# Minibinder mutations against an organic hydroperoxide resistance regulator

The target was the organic hydroperoxide resistance transcriptional regulator from Rhodobacterales.

Target sequence: MTGPTVTEEVKLGPMADSLGFLLRLSQLESFRDFYTGMEDLGMRPGEFSVLMLIGENPGIRQGVLARKLMIKRAHMTKMVQAMEADGLVTRTVPPEDKRSIELRLSEQGAARLAHMRGPFEEHESRNLSRLSDAELDTLKRLLKTYLDVRE

Starting binder sequence: QNYFDPDPTNLEDLLSDMLDAMFMSGSRKEQIEITEQFIDHLKKLIPKATPGELEYYKLMLAVFIRLLRQLKEAEAAKQ

Backbone model:
């Protein structure tokens, strides 16, 4: 007796050697694990990234932040509005560019971010992948080079 | 909740919305819902796909069906 229709197995063929395809699949795999490691501290995992970048770049323009994170402007606007309503960020409109929004952490936002750093670092220290720790460190280094990430 | 443009024209539009939604998600249950909506939209695009798009769209559909299964299995296994 057979149960429900068997899920179709996917053969990747030549796509298994495509860097872009491998990166896309890797991102999808990371979603499954990322949220589990960031226990709900009253905010969404993406909000941690936004708060961190604002904290590292006080006065960053909202449009610059959206481009850096590759998030659609409308989605970034909604996220920032929610953070402002929660008292985590403050916004200003520079007099020389009334269409621009500059972002800074409030005192409450900075405190929230400081409390989240430990849990974030603990999550990042756990290796949930099939790679060894050395291999994962190598992958991260290569990705930084690929993306031209500088400190 | 609607996570996607109501009139997506191609897979790259769907993927862009999905990545934003997943970045902003607050729970695995939200990730499941996002993935279900992505699959529904992709199924609607496949009949309209050009010959050059078709095999890639079908491959991505299979990938996301597998992701959905994995997300549901993980959600069912929580204590």
């Amino acid at each position: 007796m057979t149960g429900p229709t068997v899920t179709e197995e996917v053969k990747l063929g030549p796509m298994a050697d495509s860097l872009g395809f491998l990166l896309r699949l890797s991102q999808l795999e990371s979603f499954r694990d990322f949220y589990t490691g960031m226990e709900d501290l009253g905010m969404r995992p993406g909000e941690f990234s936004v708060l961190m970048l604002i904290g590292e770049n006080p006065g960053i323009r909202q449009g610059v932040l959206a481009r850096k994170l590759m998030i659609k402007r409308a989605h970034m606007t909604k996220m920032v509005q929610a953070m402002e309503a929660d008292g985590l960020v403050t916004r200003t409109v520079p007099p020389e560019d009334k269409r621009s929004i500059e972002l800074r952490l409030s005192e409450q936002g900075a405190a929230r971010l400081a409390h989240m750093r430990g849990p974030f670092e603990e999550h990042e220290s756990r290796n949930l992948s099939r790679l060894s720790d050395a291999e994962l460190d190598t992958l991260k280094r290569l990705l930084k080079t690929y993306l031209d990430v500088r400190e | 909740q609607n996570y996607f443009d109501p009139d997506p024209t191609n897979l790259e539009d769907l993927l862009s919305d999905m990545l934003d939604a997943m970045f902003m998600s607050g729970s695995r249950k939200e990730q499941i819902e996002i993935t279900e909506q992505f699959i529904d939209h992709l199924k609607k695009l496949i009949p309209k796909a050009t010959p050059g798009e078709l095999e890639y769209y079908k491959l991505m559909l299979a990938v996301f069906i597998r992701l959905l299964r994995q997300l549901k299995e993980a959600e069912a296994a929580k204590q």

All structures and binding effects here are model predictions, and experiments might show something different.

## Round 1: L19F, M60I and L67Y

Together, L19F, M60I and L67Y were predicted to improve binding greatly over the starting binder, and this design became the reference for subsequent mutations. In binder helix 1, L19 had rested on target Q27, whereas F19 also reached R24, L28 and F31. In helix 3, L67 had only grazed target L28, while Y67 lay against it and hydrogen-bonded to its backbone. I60 kept the contact with target F21. The larger aromatic rings probably covered the nonpolar surface more fully.

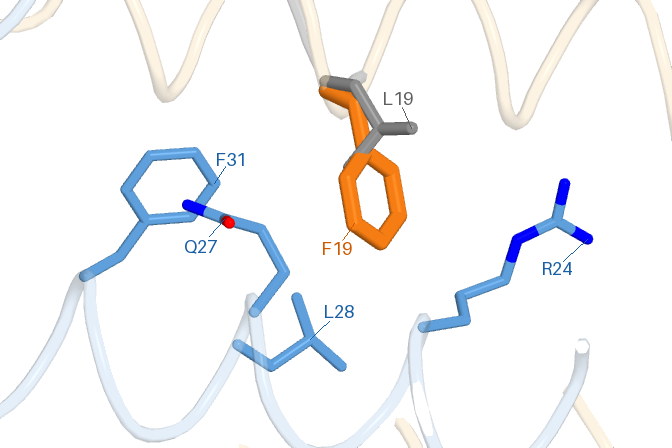
Binder L19F beside target R24, Q27, L28 and F31, with the old side chain in gray, the new one in orange and target residues in blue. Dashes in these pictures mark polar contacts in a single prediction; the text follows the consensus of the predictions, so the two can differ.

## Round 2: Q1K, F19P and K78T

Q1K, F19P and K78T were predicted to be severely damaging, and the reference was kept. The binder could no longer be placed reliably on the target. Proline lacks both the aromatic ring of binder F19 and a backbone NH to sustain helix 1, making it the likeliest cause. However, T78 also removed the charge that had paired with target E39. Binder Q1 had made no stable contact.

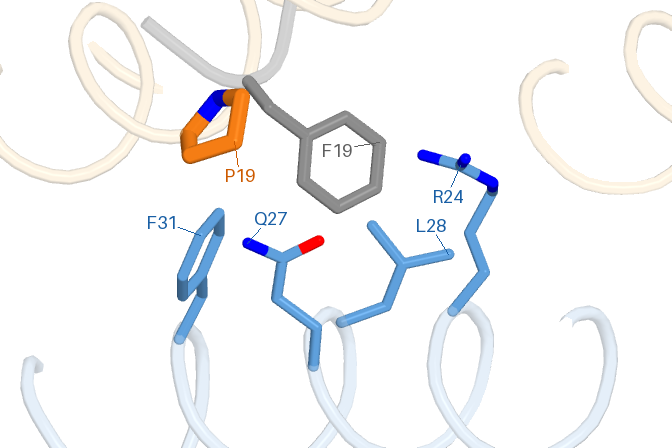
Binder F19P with target R24, Q27, L28 and F31.

## Round 3: M22Y, F23R and Q70E

The combination of M22Y, F23R and Q70E was predicted to destabilize the complex and was dropped. Binder Y22 added target L28 to its contact with F31, and binder E70 turned a hydrogen bond with target R32 into a salt bridge. Binder R23 kept the backbone hydrogen bond to target G46 but left S49, L69 and M79. Binder L71 also lost target R32. The lost packing may have outweighed the gains.

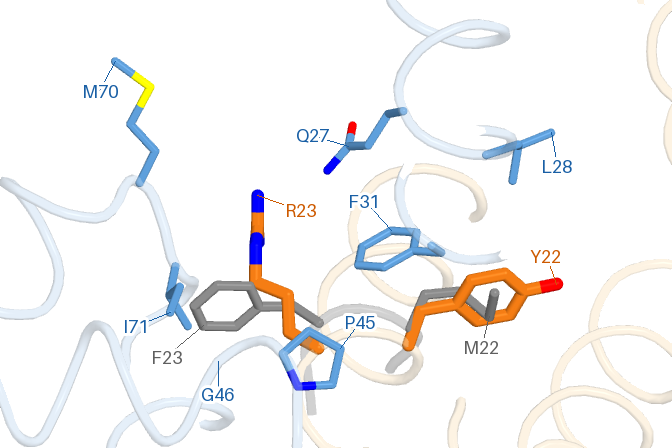
Binder F23R and M22Y with target Q27, L28, F31, P45, G46, M70 and I71.

## Round 4: M24F, R28M and K78R

M24F, R28M and K78R were predicted to be tolerated, with no clear gain, so the reference stood. Binder F24 added target G46 and I71 to the H75 and M79 contacts of methionine, while binder F23 lost M79. Binder M28 stayed on target Y35, and binder R78 paired with target D40 as well as E39. Contacts seemed to be redistributed more than improved.

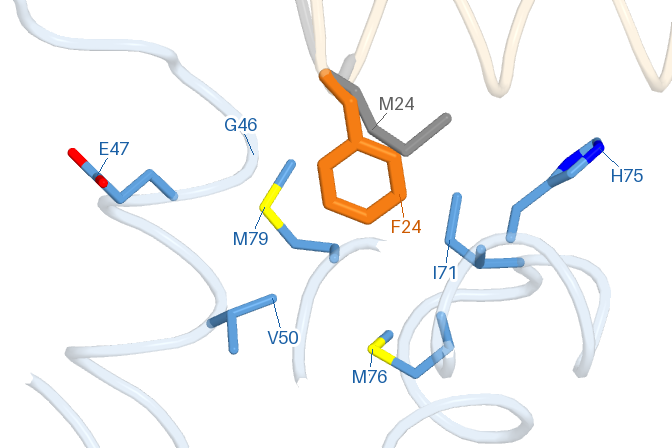
Binder M24F with target G46, E47, V50, I71, H75, M76 and M79.

## Round 5: M18F and A74D

M18F and A74D were predicted to be advantageous, and both entered the reference. Neither original residue had held a lasting contact. Binder F18, in helix 1, now lay against target L28, and binder D74, in helix 3, formed a salt bridge with target R32, which lost its hydrogen bond to binder Q70. Either the added nonpolar cover or the charge pair could explain the gain.

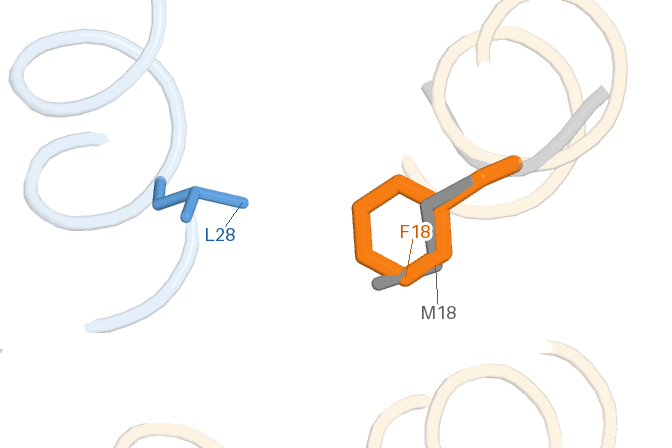
Binder M18F with target L28.

## Round 6: F23Y, Q70F and E75R

Binding was predicted to be strongly impaired by F23Y, Q70F and E75R, and none was retained. Binder Y23 hydrogen-bonded to target S49 but lost L69 and M79. Binder F70 could not reproduce the glutamine's hydrogen bonds to the backbone of target P4 and T5, and it left R32. Binder R75 removed a like-charge approach to target E39 without forming a salt bridge. Hydrogen bonds from binder S27, R28 and Q31 also disappeared, suggesting a wider disturbance.

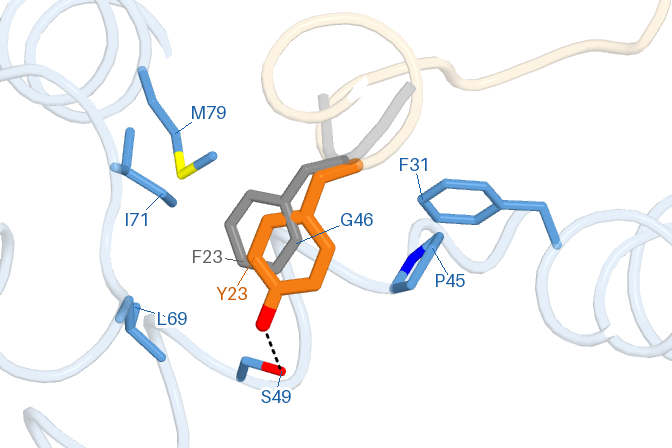
Binder F23Y with target F31, P45, G46, S49, L69, I71 and M79.

## Round 7: F23K and R28V

F23K and R28V were predicted to leave binding essentially unchanged, and the reference was kept. Binder K23 gave up the ring's packing but lay along target F31 and I71, kept the backbone bond to G46 and hydrogen-bonded to the backbone of L69. Binder V28 stayed on target Y35 but lost the bond to the R32 backbone. An aromatic ring at binder position 23 therefore appeared dispensable, at least in this pairing.

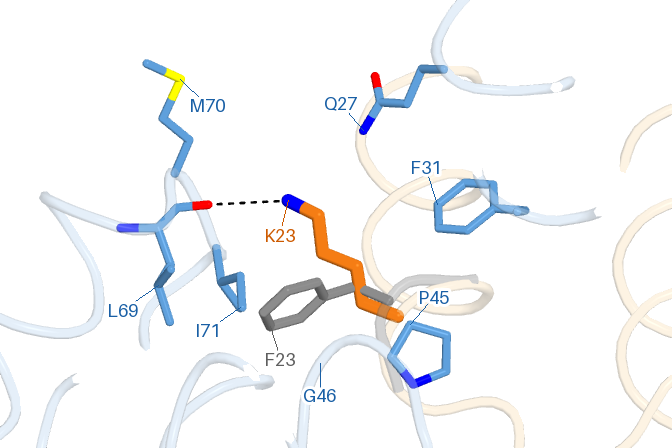
Binder F23K with target Q27, F31, P45, G46, L69, M70 and I71.

## Round 8: F23L, Y67N and K78E

F23L, Y67N and K78E were predicted to impair binding and were discarded. Binder L23 kept target G46 and I71 but lost S49, L69 and M79. Binder N67 only brushed target L28 and R32, where tyrosine had covered both and V6. Binder E78 replaced a salt bridge to target E39 with a like-charge approach. Since lysine had been tolerated at position 23, the other two mutations were the stronger suspects.

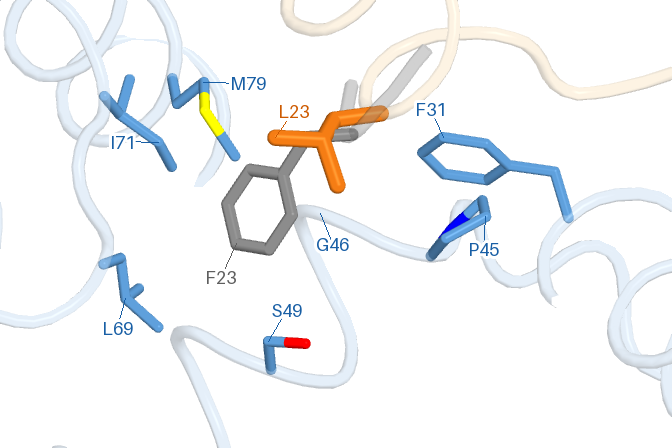
Binder F23L with target F31, P45, G46, S49, L69, I71 and M79.

## Round 9: D20P, S27A and L59F

D20P, S27A and L59F were predicted to destabilize the complex markedly, leaving the reference in place. Binder P20 lost the aspartate's hydrogen bonds to target H75 and the K72 backbone, and probably strained helix 1. Binder A27, in a loop, lost a backbone bond to target Y35. In helix 3, binder F59 traded target M15 for V10 and L12 while keeping F21.

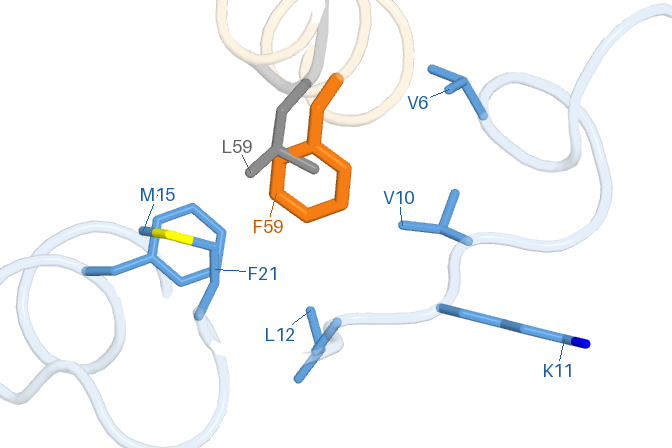
Binder L59F with target V6, V10, K11, L12, M15 and F21.

## Round 10: F19L and F64V

F19L and F64V were predicted to be damaging and were not carried forward. Binder L19 fell back to target Q27 alone, giving up R24, L28 and F31. Binder V64 no longer reached target L28 as phenylalanine had. Both mutations shrank side chains around that leucine, consistent with a preference for bulky nonpolar groups there.

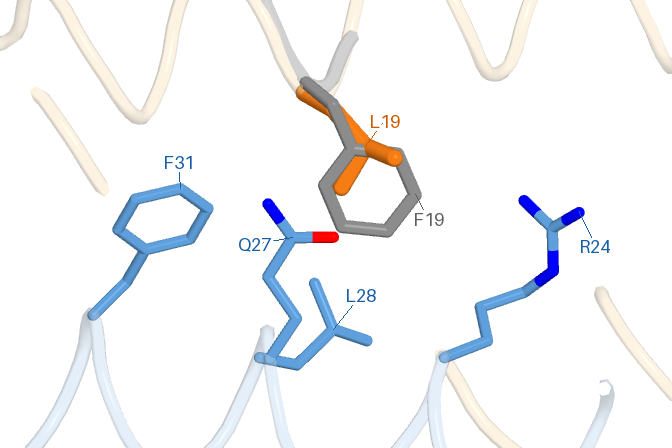
Binder F19L with target R24, Q27, L28 and F31.

## Round 11: G26E, A62N and Y67I

A large loss of binding was predicted for G26E, A62N and Y67I, so the reference stayed. Binder I67 kept target L28 but lost V6, R32 and the backbone hydrogen bond. Binder N62 put a polar group against target V10, where alanine had sat. Binder E26 gained contact with target R44, although replacing a glycine may have constrained the loop. Binder F19 also slipped off target F31.

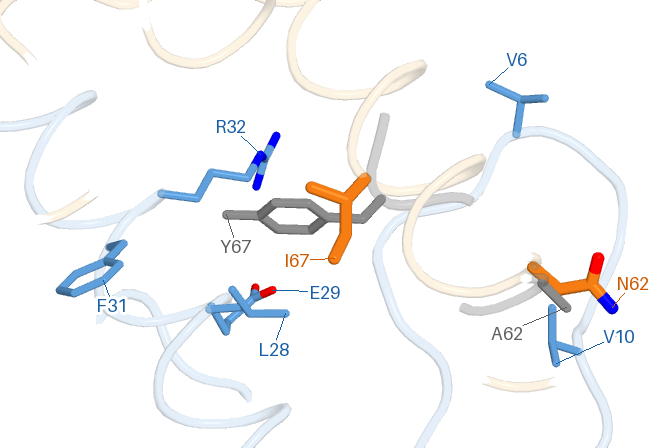
Binder Y67I and A62N with target V6, V10, L28, E29, F31 and R32.

## Round 12: F18Q, R66H and D74Y

F18Q, R66H and D74Y were predicted to be neutral overall and did not replace the reference. Binder Q18 scarcely reached target L28, and binder Y74 exchanged the salt bridge with target R32 for packing and a hydrogen bond. Binder H66 lost arginine's salt bridge to target E9 but hydrogen-bonded to it and to the backbone of P4 and V6. These new bonds may have offset the losses.

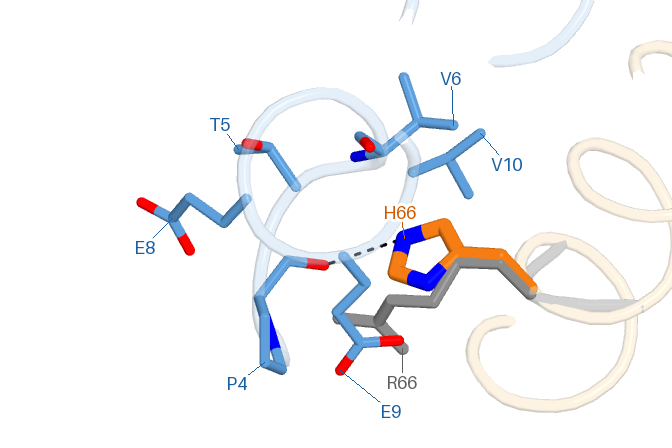
Binder R66H with target P4, T5, V6, E8, E9 and V10.

## Round 13: T9S, F18L and D74A

T9S, F18L and D74A were predicted to impair binding and were set aside. Binder position 9 stayed out of steady contact. Binder L18 only grazed target L28, and binder A74 lost the salt bridge with target R32. Both contacts gained in round 5 thus faded, this time without comparable new bonds from binder position 66.

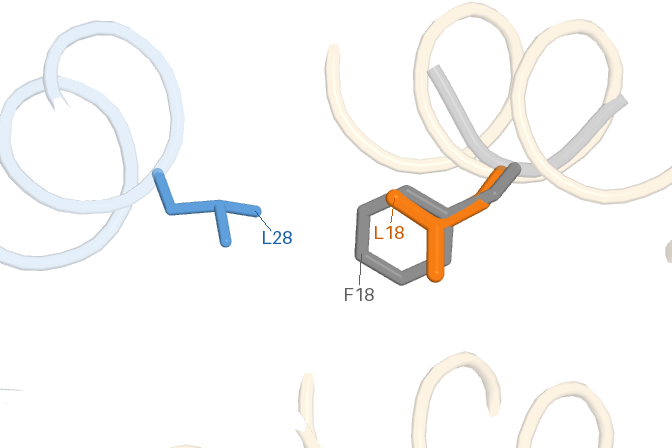
Binder F18L with target L28.

## Round 14: Q31M, R66E and Q70L

Q31M, R66E and Q70L were predicted to stabilize the complex, and this design became the reference. In helix 2, binder M31 lay against target F31 and Y35, replacing a hydrogen bond to the F31 backbone with packing. In helix 3, binder L70 likewise traded backbone hydrogen bonds for packing on target P4, T5 and V6, while keeping R32. Binder E66 lost the salt bridge to target E9 but added V6, and binder R28 paired with target E39. Broader nonpolar contact plausibly outweighed the lost polar bonds.

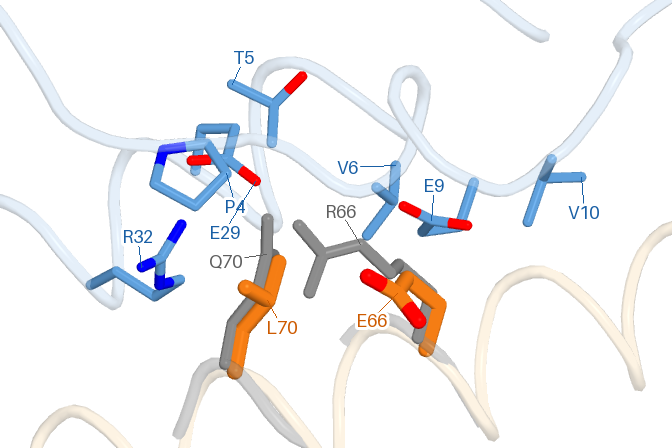
Binder Q70L and R66E with target P4, T5, V6, E9, V10, E29 and R32.

## Round 15: L70I, L71F and K78R

L70I, L71F and K78R were predicted to be damaging, and the reference was retained. Binder I70 lost target P4 and V6, perhaps because its branch sits closer to the backbone. Binder F71 merely kept the contact with target R32, and binder R78 moved from target E39 to D40. Binder Y67 also lost its bond to the target L28 backbone. K78R had been tolerated in round 4, which pointed tentatively to the other mutations.

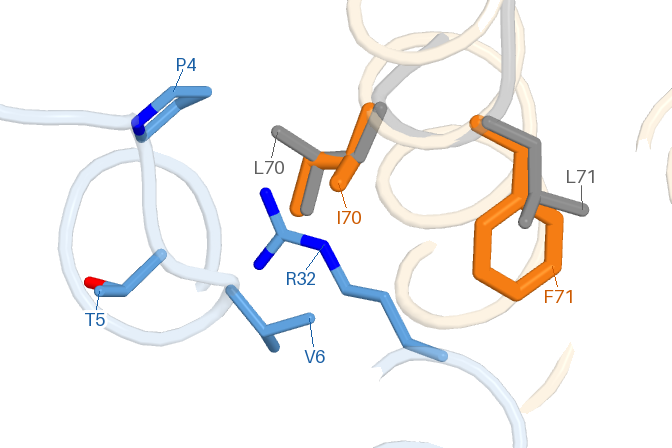
Binder L70I and L71F with target P4, T5, V6 and R32.

## Round 16: E12F, S16V and D20E

The complex was predicted to be destabilized by E12F, S16V and D20E, and they were not adopted. Binder F12 lost the salt bridge to target R24 and gained nothing in return, while binder V16 lost a faint contact with target K72. Binder E20 preserved the aspartate's hydrogen bonds, although binder F23 left target M79. The lost charge pair may have contributed, but it had also vanished in round 12 without a net penalty.

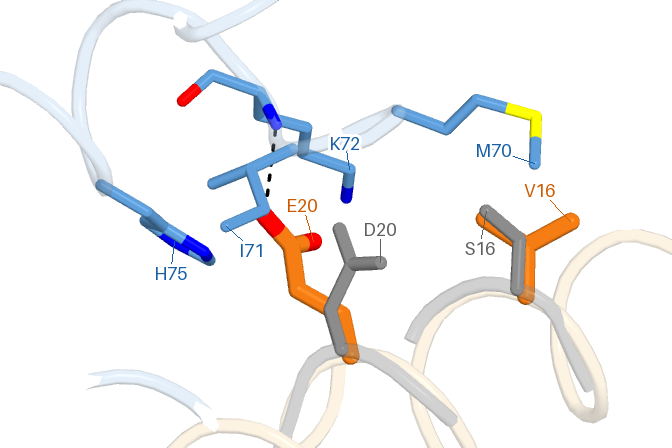
Binder D20E and S16V with target M70, I71, K72 and H75.

## The best design and what the target favors

The reference from round 14 was best overall, with a confidently modelled interface and far better predicted binding than the starting binder. It carried M18F, L19F, Q31M, M60I, R66E, L67Y, Q70L and A74D.

Final binder sequence: QNYFDPDPTNLEDLLSDFFDAMFMSGSRKEMIEITEQFIDHLKKLIPKATPGELEYYKLILAVFIEYLRLLKEDEAAKQ

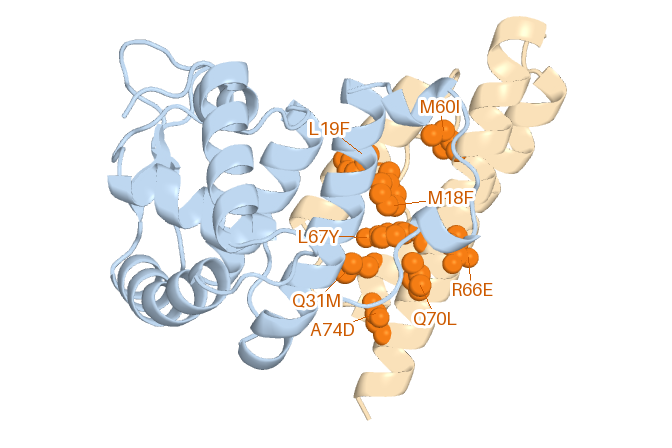
The whole final complex, with the target in pale blue, the binder in pale orange and side chains that differ from the start as orange spheres.

Because mutations were always tested in groups, individual preferences remained inferences. The predictions most consistently favored large aromatic side chains around target L28, especially binder F19 and Y67, supported by F18 and F64. They also favored leucine at binder position 70 against target P4, T5 and V6, and methionine at binder position 31 against target F31 and Y35. Binder Y56, L59 and I60 supplied nonpolar cover for target F21.

Among polar contacts, the favored design paired binder E12 with target R24, D17 with target K72, D74 with target R32, and R28 and K78 with target E39. Binder D20 hydrogen-bonded to target K72 and H75. Binder position 23 bonded to target G46 through its backbone, with phenylalanine retained and lysine tolerated, and position 66 accepted varied polar side chains.

The predictions disfavored designs with proline in binder helix 1, smaller side chains at binder positions 19, 64 or 67, or an acidic residue at binder position 78 facing target E39.